# Nanobody variants against BAF nuclear assembly factor 1

A serine near the end of the target's last helix stood out in this site, because two loops of the starting nanobody made hydrogen bonds to its backbone. The target was BAF nuclear assembly factor 1 from Osteoglossocephalai. All structures and outcomes here came from a model, so they are plausible predictions that no experiment has checked.

Target sequence: MSSTSQKHKDFVAEPMGEKKVTALAGIGDALGKRLEDKGFDKAYVVLGQFLVLKKDEELFRDWLKDTCSANSKQQGDCYGCLREWCDSFL

Starting nanobody: QVQLVESGGGLVQAGGSLRLSCAASGLTLSTNHNGWFRQAPGKEREFVAAILRTGTTNYADSVKGRFTISRDNSKNTQYLQMNSLKPEDTAVYYCAALEKGPVLRREYYDYWGQGTQVTVSS

A model of the two together, with the target as the first chain:
């Protein structure tokens, strides 16, 4: 949503495979640790939640805030990253 | 019938610039990922740059900061602006298109142009 970061560009260019949750744009070490503590240790697990929420932006942003205390920018970056990955691969 | 046609290659001195064009027919570039690959003699075709249908761009490390990919949807044409050219950029350059999937991986691209030669002399 903001200027596309290199992290975002790297993530959407290839299959996510077994990448850690910190490969997602907007998810640094702090948020990644919080997500891992709740069982979301791989990017594909967060993708799973995103898909369960039917890619709804508001619901996904709220879930991320509630789950790992992401701020508005982090929420938007992660949503945008997953949305574009899905548009590119699915 | 899908066709991708490259143009703009040629001979240029090191430090110079070239702009490659790839005109498409039979498909719409804006609904595909669009890429450029290159092949030097005796080497495998390698990734250079891509522009995803969303507009996001990716570049090989060896060309970052020097090359710029772009797309003109009204002309159904993509471009590769190559600046600060080096002898190691000498290769045949191919444009390619991919509906979905990994943009860095040549084996996933559905359509390919015939290539245009770029030669960079010292």
């Amino acid at each position: 949503m903001s200027s596309t970061s290199q992290k975002h560009k790297d993530f959407v260019a290839e299959p996510m495979g077994e990448k850690k949750v910190t490969a997602l744009a907007g998810i640094g070490d702090a948020l990644g640790k919080r997500l891992e503590d709740k069982g979301f240790d791989k990017a594909y697990v967060v993708l799973g939640q995103f898909l369960v929420l039917k890619k709804d932006e508001e619901l996904f942003r709220d879930w991320l805030k509630d789950t790992c205390s992401a701020n508005s920018k982090q929420q938007g970056d992660c949503y945008g990253c997953l949305r574009e990955w899905c548009d590119s691969f699915l | 019938q899908v066709q991708l046609v490259e143009s703009g290659g040629g001979l240029v001195q090191a430090g110079g610039s070239l702009r490659l064009s790839c005109a498409a027919s039979g498909l719409t570039l804006s609904t595909n990922h669009n890429g450029w690959f290159r092949q030097a003699p005796g080497k495998e075709r390698e990734f250079v740059a891509a522009i995803l249908r969303t507009g996001t761009t990716n570049y090989a490390d060896s060309v970052k900061g020097r090359f710029t990919i772009s797309r003109d949807n009204s002309k159904n044409t993509q471009y590769l602006q190559m600046n600060s050219l080096k002898p190691e950029d000498t290769a045949v350059y191919y444009c390619a298109a991919l509906e979905k999937g990994p943009v860095l991986r040549r084996e996933y691209y559905d359509y390919w142009g015939q290539g245009t030669q770029v030669t960079v002399s010292s």

Residues are numbered sequentially along each chain, with no antibody scheme. The serine, Ser88, shared one side of the site with the target's Glu84, Asp87, Phe89 and terminal Leu90. The other side ran from Gln6 to Pro15, through a helix and into a loop. The binder met these surfaces with His33 in CDR1, positions 52 to 58 in CDR2, and positions 100 to 104 in CDR3. Each variant was built on the baseline, the best design up to that point, and compared with it.

## 1. Gly101Leu and Leu104Ile

This pair of CDR3 changes came out far behind the starting design in the prediction. The binder's Gly101 had made a main-chain hydrogen bond with the target's Ser88, and Leu104 had rested on the target's Ala13. The variant could not be placed confidently, and either the added bulk or the shifted branch might have been responsible.

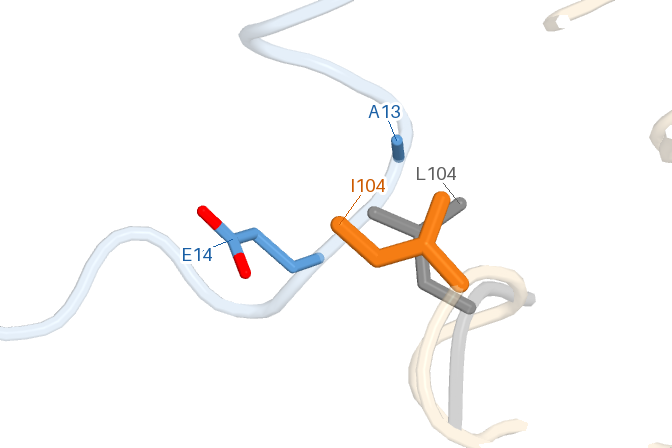
Leu104Ile beside the target's Ala13 and Glu14, with the old side chain in gray, the new one in orange and target residues in blue. Each close-up shows one of several predicted models, with close polar atoms joined by dashes; the text goes by what most predictions agree on, which may be fewer bonds.

## 2. Gly101Pro

Gly101Pro alone also fell far behind, with no reliable binding geometry. Proline restricts the backbone and lacks an amide hydrogen. The close approach to the target's Ser88 may have depended on glycine's small size and flexibility, which leucine would also have removed.

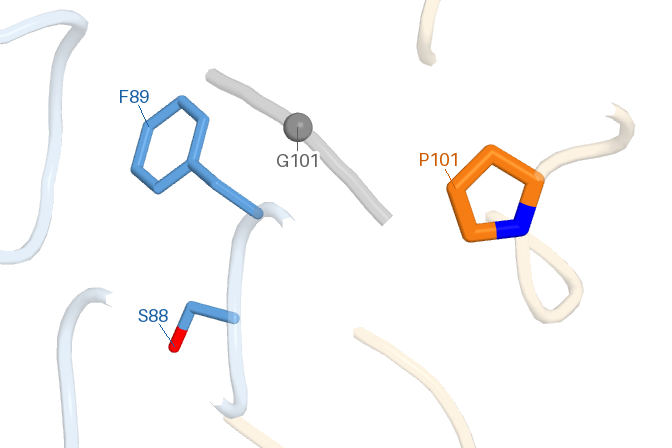
Gly101Pro, overlaid on the earlier pose, near the target's Ser88 and Phe89.

## 3. Asn58Asp

In CDR2, Asn58Asp finished far behind the baseline. Asparagine had hydrogen-bonded to the backbone of the target's Lys9, and the model found no dependable arrangement without it. Aspartate has a similar shape, but it cannot donate to a backbone carbonyl, and its charge may have been unwelcome near the target's Asp10.

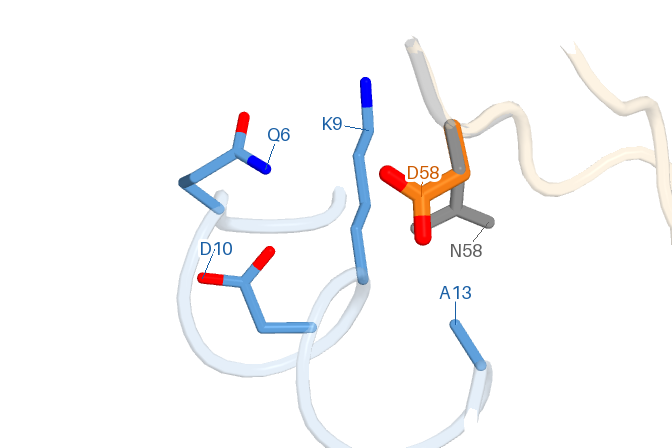
Asn58Asp, overlaid on the earlier pose, with the target's Gln6, Lys9, Asp10 and Ala13.

## 4. Arg53Ser

Arg53Ser, also in CDR2, came out ahead in the prediction. The arginine had hydrogen-bonded to the backbone of the target's Asp87, whereas the serine made no lasting contact. The binder's Lys100 now bonded to that backbone instead. Removing a long, positive side chain may have let the lysine serve the end of the helix without competition. This variant became the baseline.

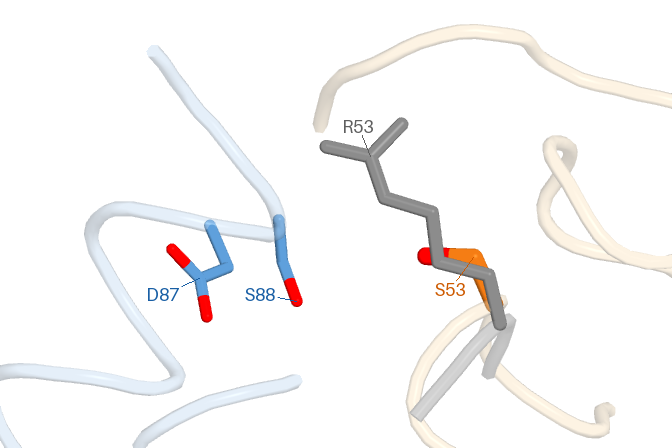
Arg53Ser near the target's Asp87 and Ser88.

## 5. Thr54Ile and Leu104Asn

The prediction put Thr54Ile with Leu104Asn far behind, and left its position on the target uncertain. The binder's Thr54 had both packed against and hydrogen-bonded to the target's Glu84, and isoleucine has no hydroxyl for that bond. Asparagine meanwhile replaced a nonpolar partner of the target's Ala13 with a polar one. Either could have mattered.

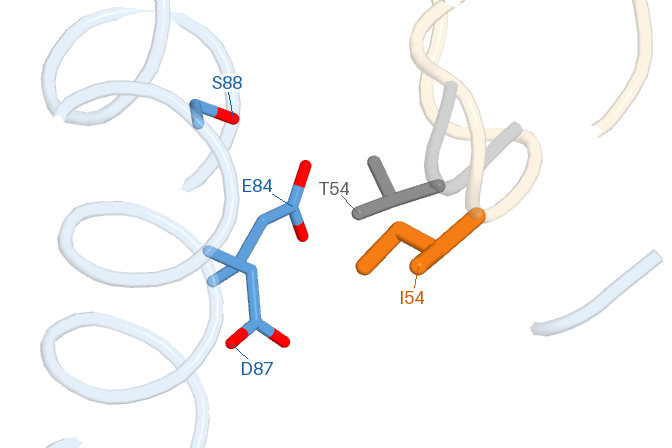
Thr54Ile beside the target's Glu84, Asp87 and Ser88.

## 6. Thr54Tyr and Val103Ile

Combining Thr54Tyr with Val103Ile left the design far behind, without a credible placement. Tyrosine kept a hydroxyl but held it much farther out than the threonine that had reached the target's Glu84. Isoleucine enlarged the binder's Val103, which had lain against the target's Ala13 and bonded to it backbone to backbone. Crowding at either spot was plausible.

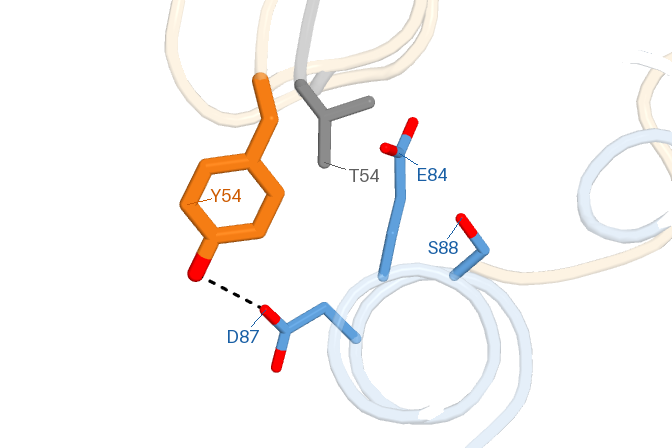
Thr54Tyr with the target's Glu84, Asp87 and Ser88.

## 7. Leu52Ile and Pro102Ile

Leu52Ile and Pro102Ile together trailed far behind the baseline. In the binder, Leu52 had covered the target's Val12, and Pro102 had sat against its Pro15 and Phe89. Both positions stayed nonpolar, yet no convincing complex emerged, suggesting that shape mattered at one or both.

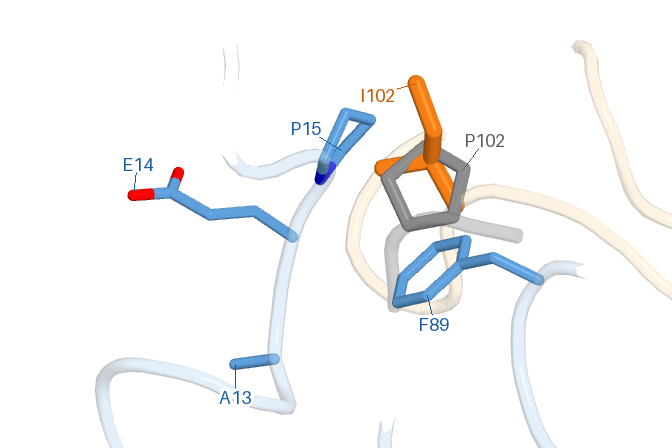
Pro102Ile among the target's Ala13, Glu14, Pro15 and Phe89.

## 8. His33Gln and Val103Met

With His33Gln and Val103Met, the design came out far behind and its docking was unresolved. The binder's His33 had leaned on the target's Ser88 and hydrogen-bonded to its backbone. Glutamine can donate such a bond but lacks the flat ring, while methionine is longer and more flexible than the valine beside the target's Ala13. Their effects could not be separated.

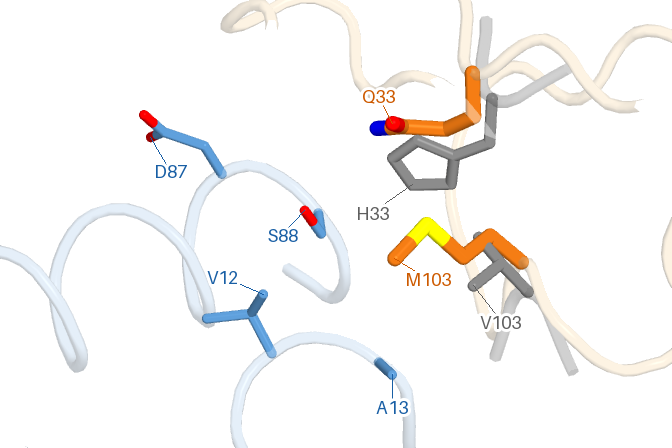
Val103Met and His33Gln with the target's Val12, Ala13, Asp87 and Ser88.

## 9. Asn58Ser

Asn58Ser came out behind in the prediction, though less severely than Asn58Asp. The hydrogen bond to the backbone of the target's Lys9 disappeared, and serine only grazed its Ala13. Together the two variants suggested that the position needed a donor with asparagine's reach.

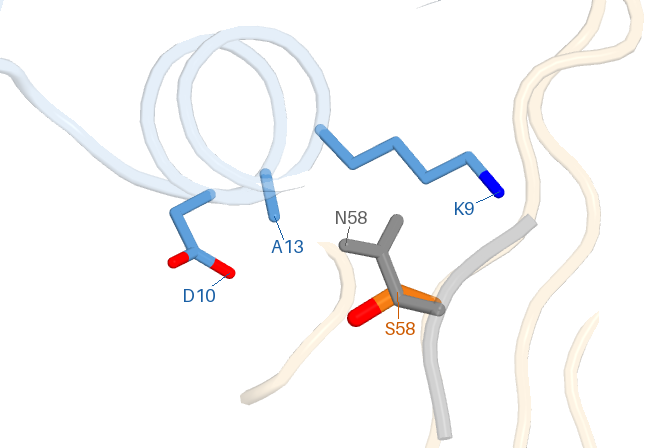
Asn58Ser near the target's Lys9, Asp10 and Ala13.

## 10. Thr56Tyr and Leu104Val

Far behind the baseline came Thr56Tyr with Leu104Val, for which no trustworthy pose appeared. The binder's Thr56 had bridged the two sides of the site, packing on the target's Lys9 and hydrogen-bonding to its Glu84. A large ring might not have fitted there, and the shorter valine might have lost touch with the target's Ala13.

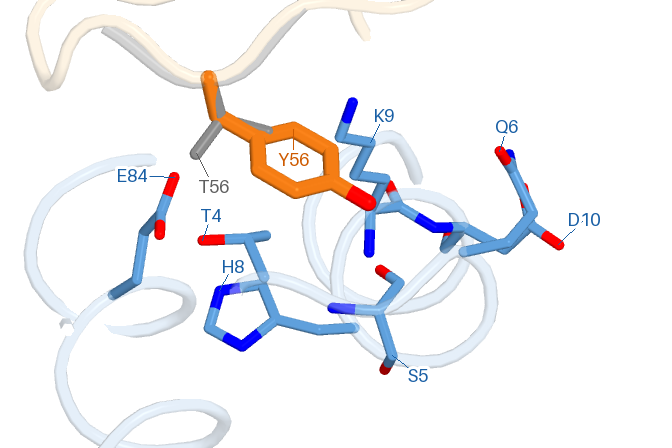
Thr56Tyr, overlaid on the earlier pose, with target residues including His8, Lys9 and Glu84.

## 11. Leu52Ala and Gly101Val

The variant carrying Leu52Ala and Gly101Val landed far behind, and the model could not settle it on the target. Alanine removed most of the side chain that had met the target's Val12. Valine added bulk where the binder's backbone had bonded to the target's Ser88. This fitted a need for glycine, although the alanine clouded the evidence.

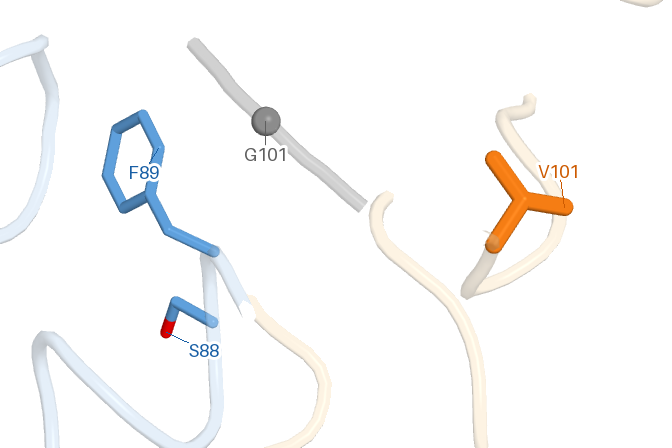
Gly101Val, overlaid on the earlier pose, beside the target's Ser88 and Phe89.

## 12. Pro102Gly and Val103Ile

Making Pro102Gly and Val103Ile together put the design far behind, with no well-defined complex. Glycine gave up the ring that had touched the target's Pro15 and Phe89, and isoleucine added a carbon beside its Ala13. This variant alone could not show which change was costly.

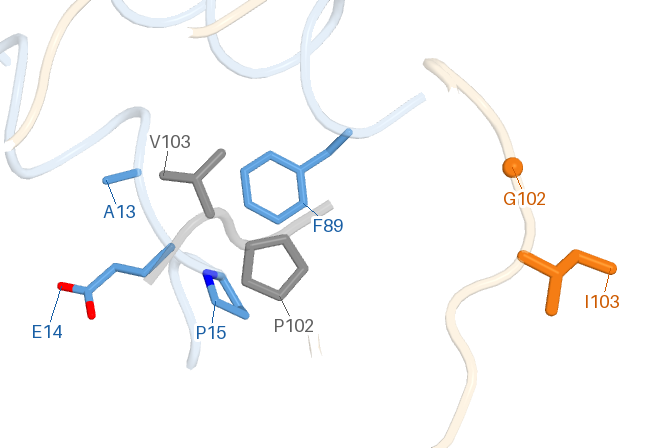
Pro102Gly and Val103Ile, overlaid on the earlier pose, with the target's Ala13, Glu14, Pro15 and Phe89.

## 13. Pro102Gly and Arg106Thr

Pro102Gly with Arg106Thr came out ahead in the prediction and became the baseline, keeping Arg53Ser. Gly102 only brushed the target's Ala13, Glu14, Pro15 and Phe89, and binder position 106 had no persistent contact before or after. The binder's Tyr108, however, now packed against the target's Pro15, a favorable kind of ring pairing.

CDR3 may have rearranged to bring the tyrosine in, but neither change could be credited alone. Glycine was evidently tolerated in this setting, which cast suspicion on Val103Ile in the previous variant.

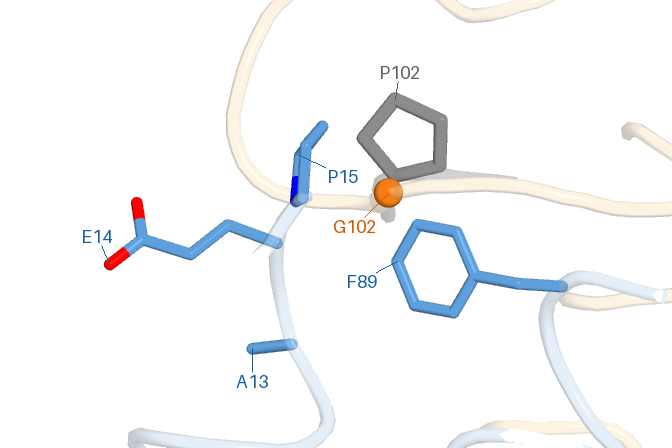
Pro102Gly next to the target's Ala13, Glu14, Pro15 and Phe89.

## 14. Thr54Glu and Leu104Met

Against the new baseline, Thr54Glu with Leu104Met fell far behind and could not be positioned with confidence. Glutamate replaced the hydroxyl bonded to the target's Glu84 with a like charge, probably an unfavorable exchange. Methionine also altered the shape facing the target's Ala13, so the cause remained open.

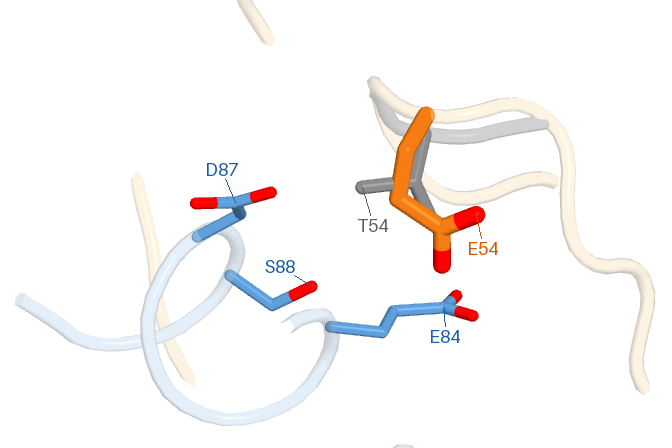
Thr54Glu, overlaid on the earlier pose, near the target's Glu84, Asp87 and Ser88.

## 15. Leu104Val

On its own, Leu104Val came out far behind, with no reliable pose. Valine is nonpolar like leucine, but it is shorter and branches closer to the backbone. The target's Ala13 offers only a methyl group, so packing against it probably depended on leucine's particular reach and shape.

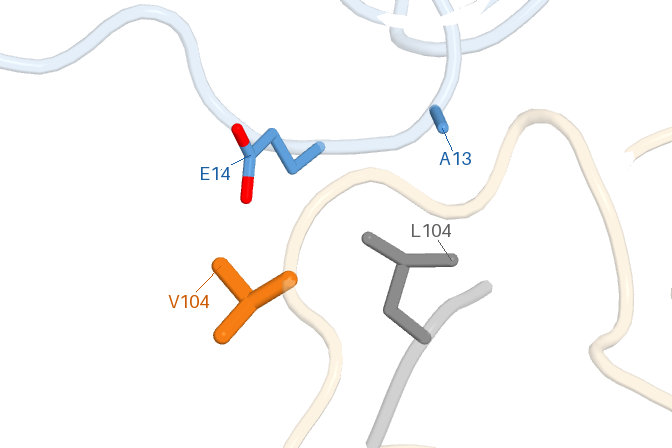
Leu104Val, overlaid on the earlier pose, beside the target's Ala13 and Glu14.

## 16. His33Asn and Glu99Ala

His33Asn and Glu99Ala jointly sent the design far behind, leaving the complex uncertain. Asparagine is smaller than the histidine that had packed on and bonded to the target's Ser88. The binder's Glu99 had no regular target contact, but it might have supported CDR3, so histidine's loss could not take all the blame.

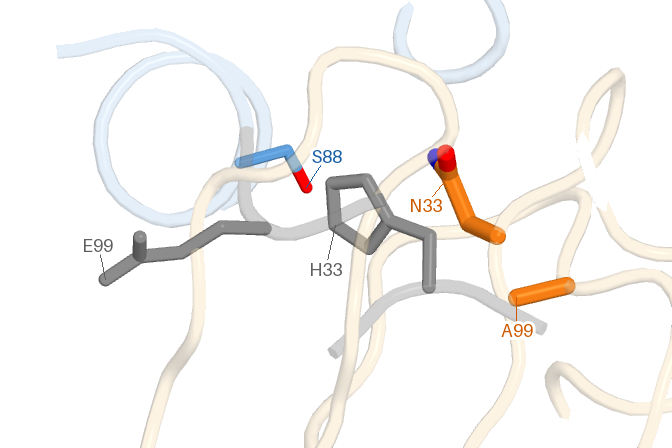
His33Asn and Glu99Ala with the target's Ser88.

## 17. Asn58Asp

Repeated on the current baseline, Asn58Asp again finished far behind, without a dependable placement. The changes adopted since the earlier attempt had apparently not made the bond to the backbone of the target's Lys9 dispensable, or a negative charge there acceptable.

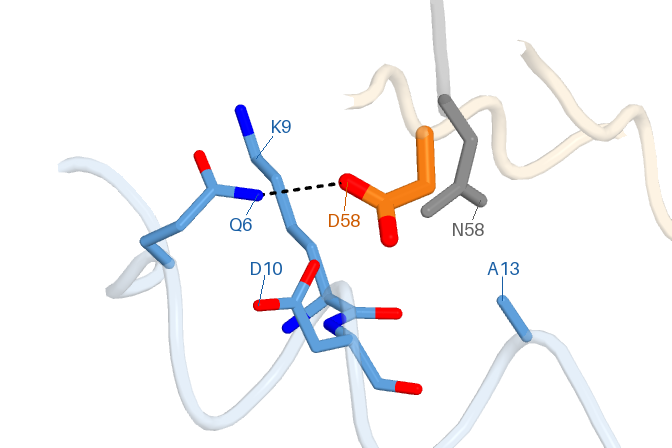
Asn58Asp with the target's Gln6, Lys9, Asp10 and Ala13.

## 18. Gly102Phe and Leu104Gly

The prediction placed Gly102Phe with Leu104Gly far behind and gave no clear binding mode. Phenylalanine put a large ring where glycine had just skimmed the target around Pro15 and Phe89. Glycine at 104 removed the side chain that had met the target's Ala13. Crowding, lost packing or both could have been the cause.

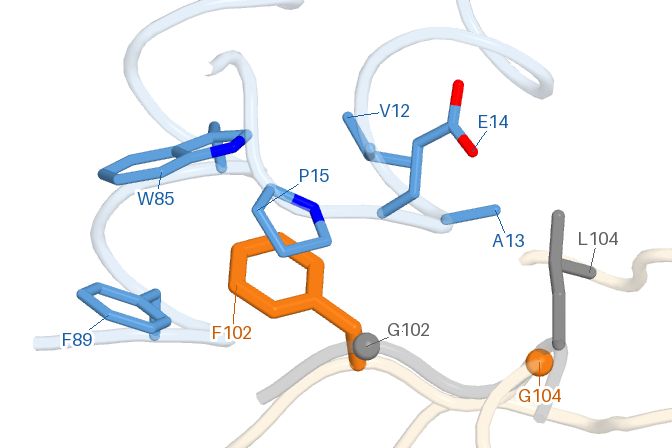
Gly102Phe and Leu104Gly with target residues including Ala13, Pro15, Trp85 and Phe89.

## 19. Leu104Arg

Leu104Arg came out far behind in the prediction. Where leucine had packed on the target's Ala13, arginine hydrogen-bonded to the backbone of its Ser88 and lay against its Phe89. These partners were across the site, which suggested that the binder had shifted. The new contacts did not appear to compensate for losing leucine's fit.

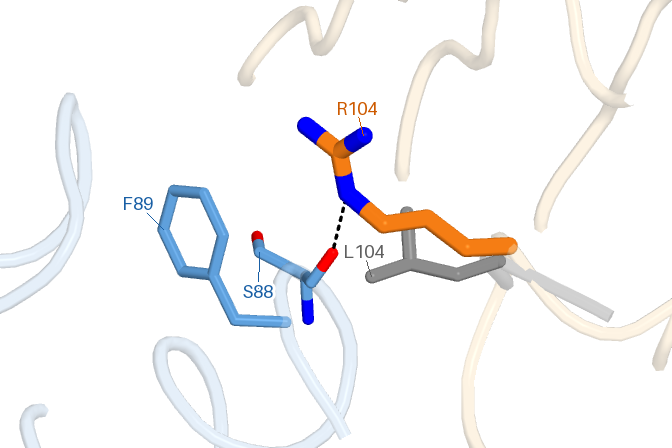
Leu104Arg near the target's Ser88 and Phe89, with the old binder overlaid on the new pose.

## What the predictions favored

The best design was variant 13, carrying Arg53Ser, Pro102Gly and Arg106Thr. It came out far ahead of the starting design, although its predicted interface was only moderately confident.

Final nanobody: QVQLVESGGGLVQAGGSLRLSCAASGLTLSTNHNGWFRQAPGKEREFVAAILSTGTTNYADSVKGRFTISRDNSKNTQYLQMNSLKPEDTAVYYCAALEKGGVLRTEYYDYWGQGTQVTVSS

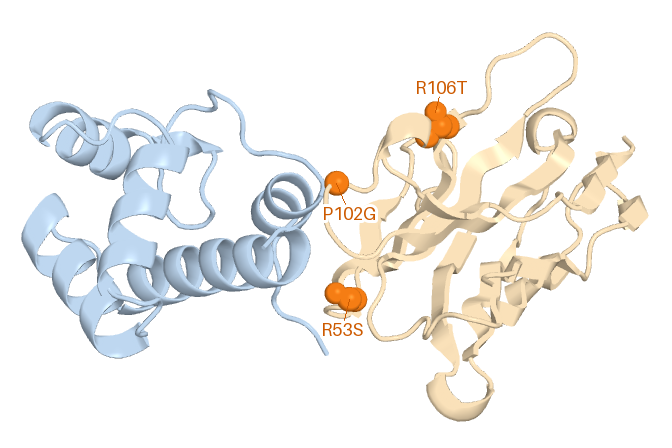
The whole final complex, with the target in pale blue, the binder in pale orange and the side chains that differ from the start as orange spheres.

The predictions favored a binder that hydrogen-bonded to the target's exposed backbone. The binder's His33 and Gly101 engaged Ser88, Lys100 reached Asp87 and Leu90, Asn58 bonded to Lys9, and the main chain of Val103 met Ala13. Small hydroxyl side chains, Thr54 and Thr56, served the target's Glu84. Packing came from the binder's Leu52 on Val12, Val103 and Leu104 on Ala13, Tyr108 on Pro15, and Lys100 along Phe89 and Leu90.

Single changes gave the firmest guidance. They favored serine over arginine at binder position 53, asparagine over aspartate or serine at 58, glycine over proline at 101, and leucine over valine or arginine at 104. Glycine at 102 and threonine at 106 were favored only as a pair. Evidence for keeping His33, Leu52, Thr54, Thr56 and Val103 was weaker, because they were always changed alongside something else. Overall, the predictions argued against adding negative charge near the target's Asp10 or Glu84, adding bulk at close contacts, or treating similar nonpolar side chains as interchangeable.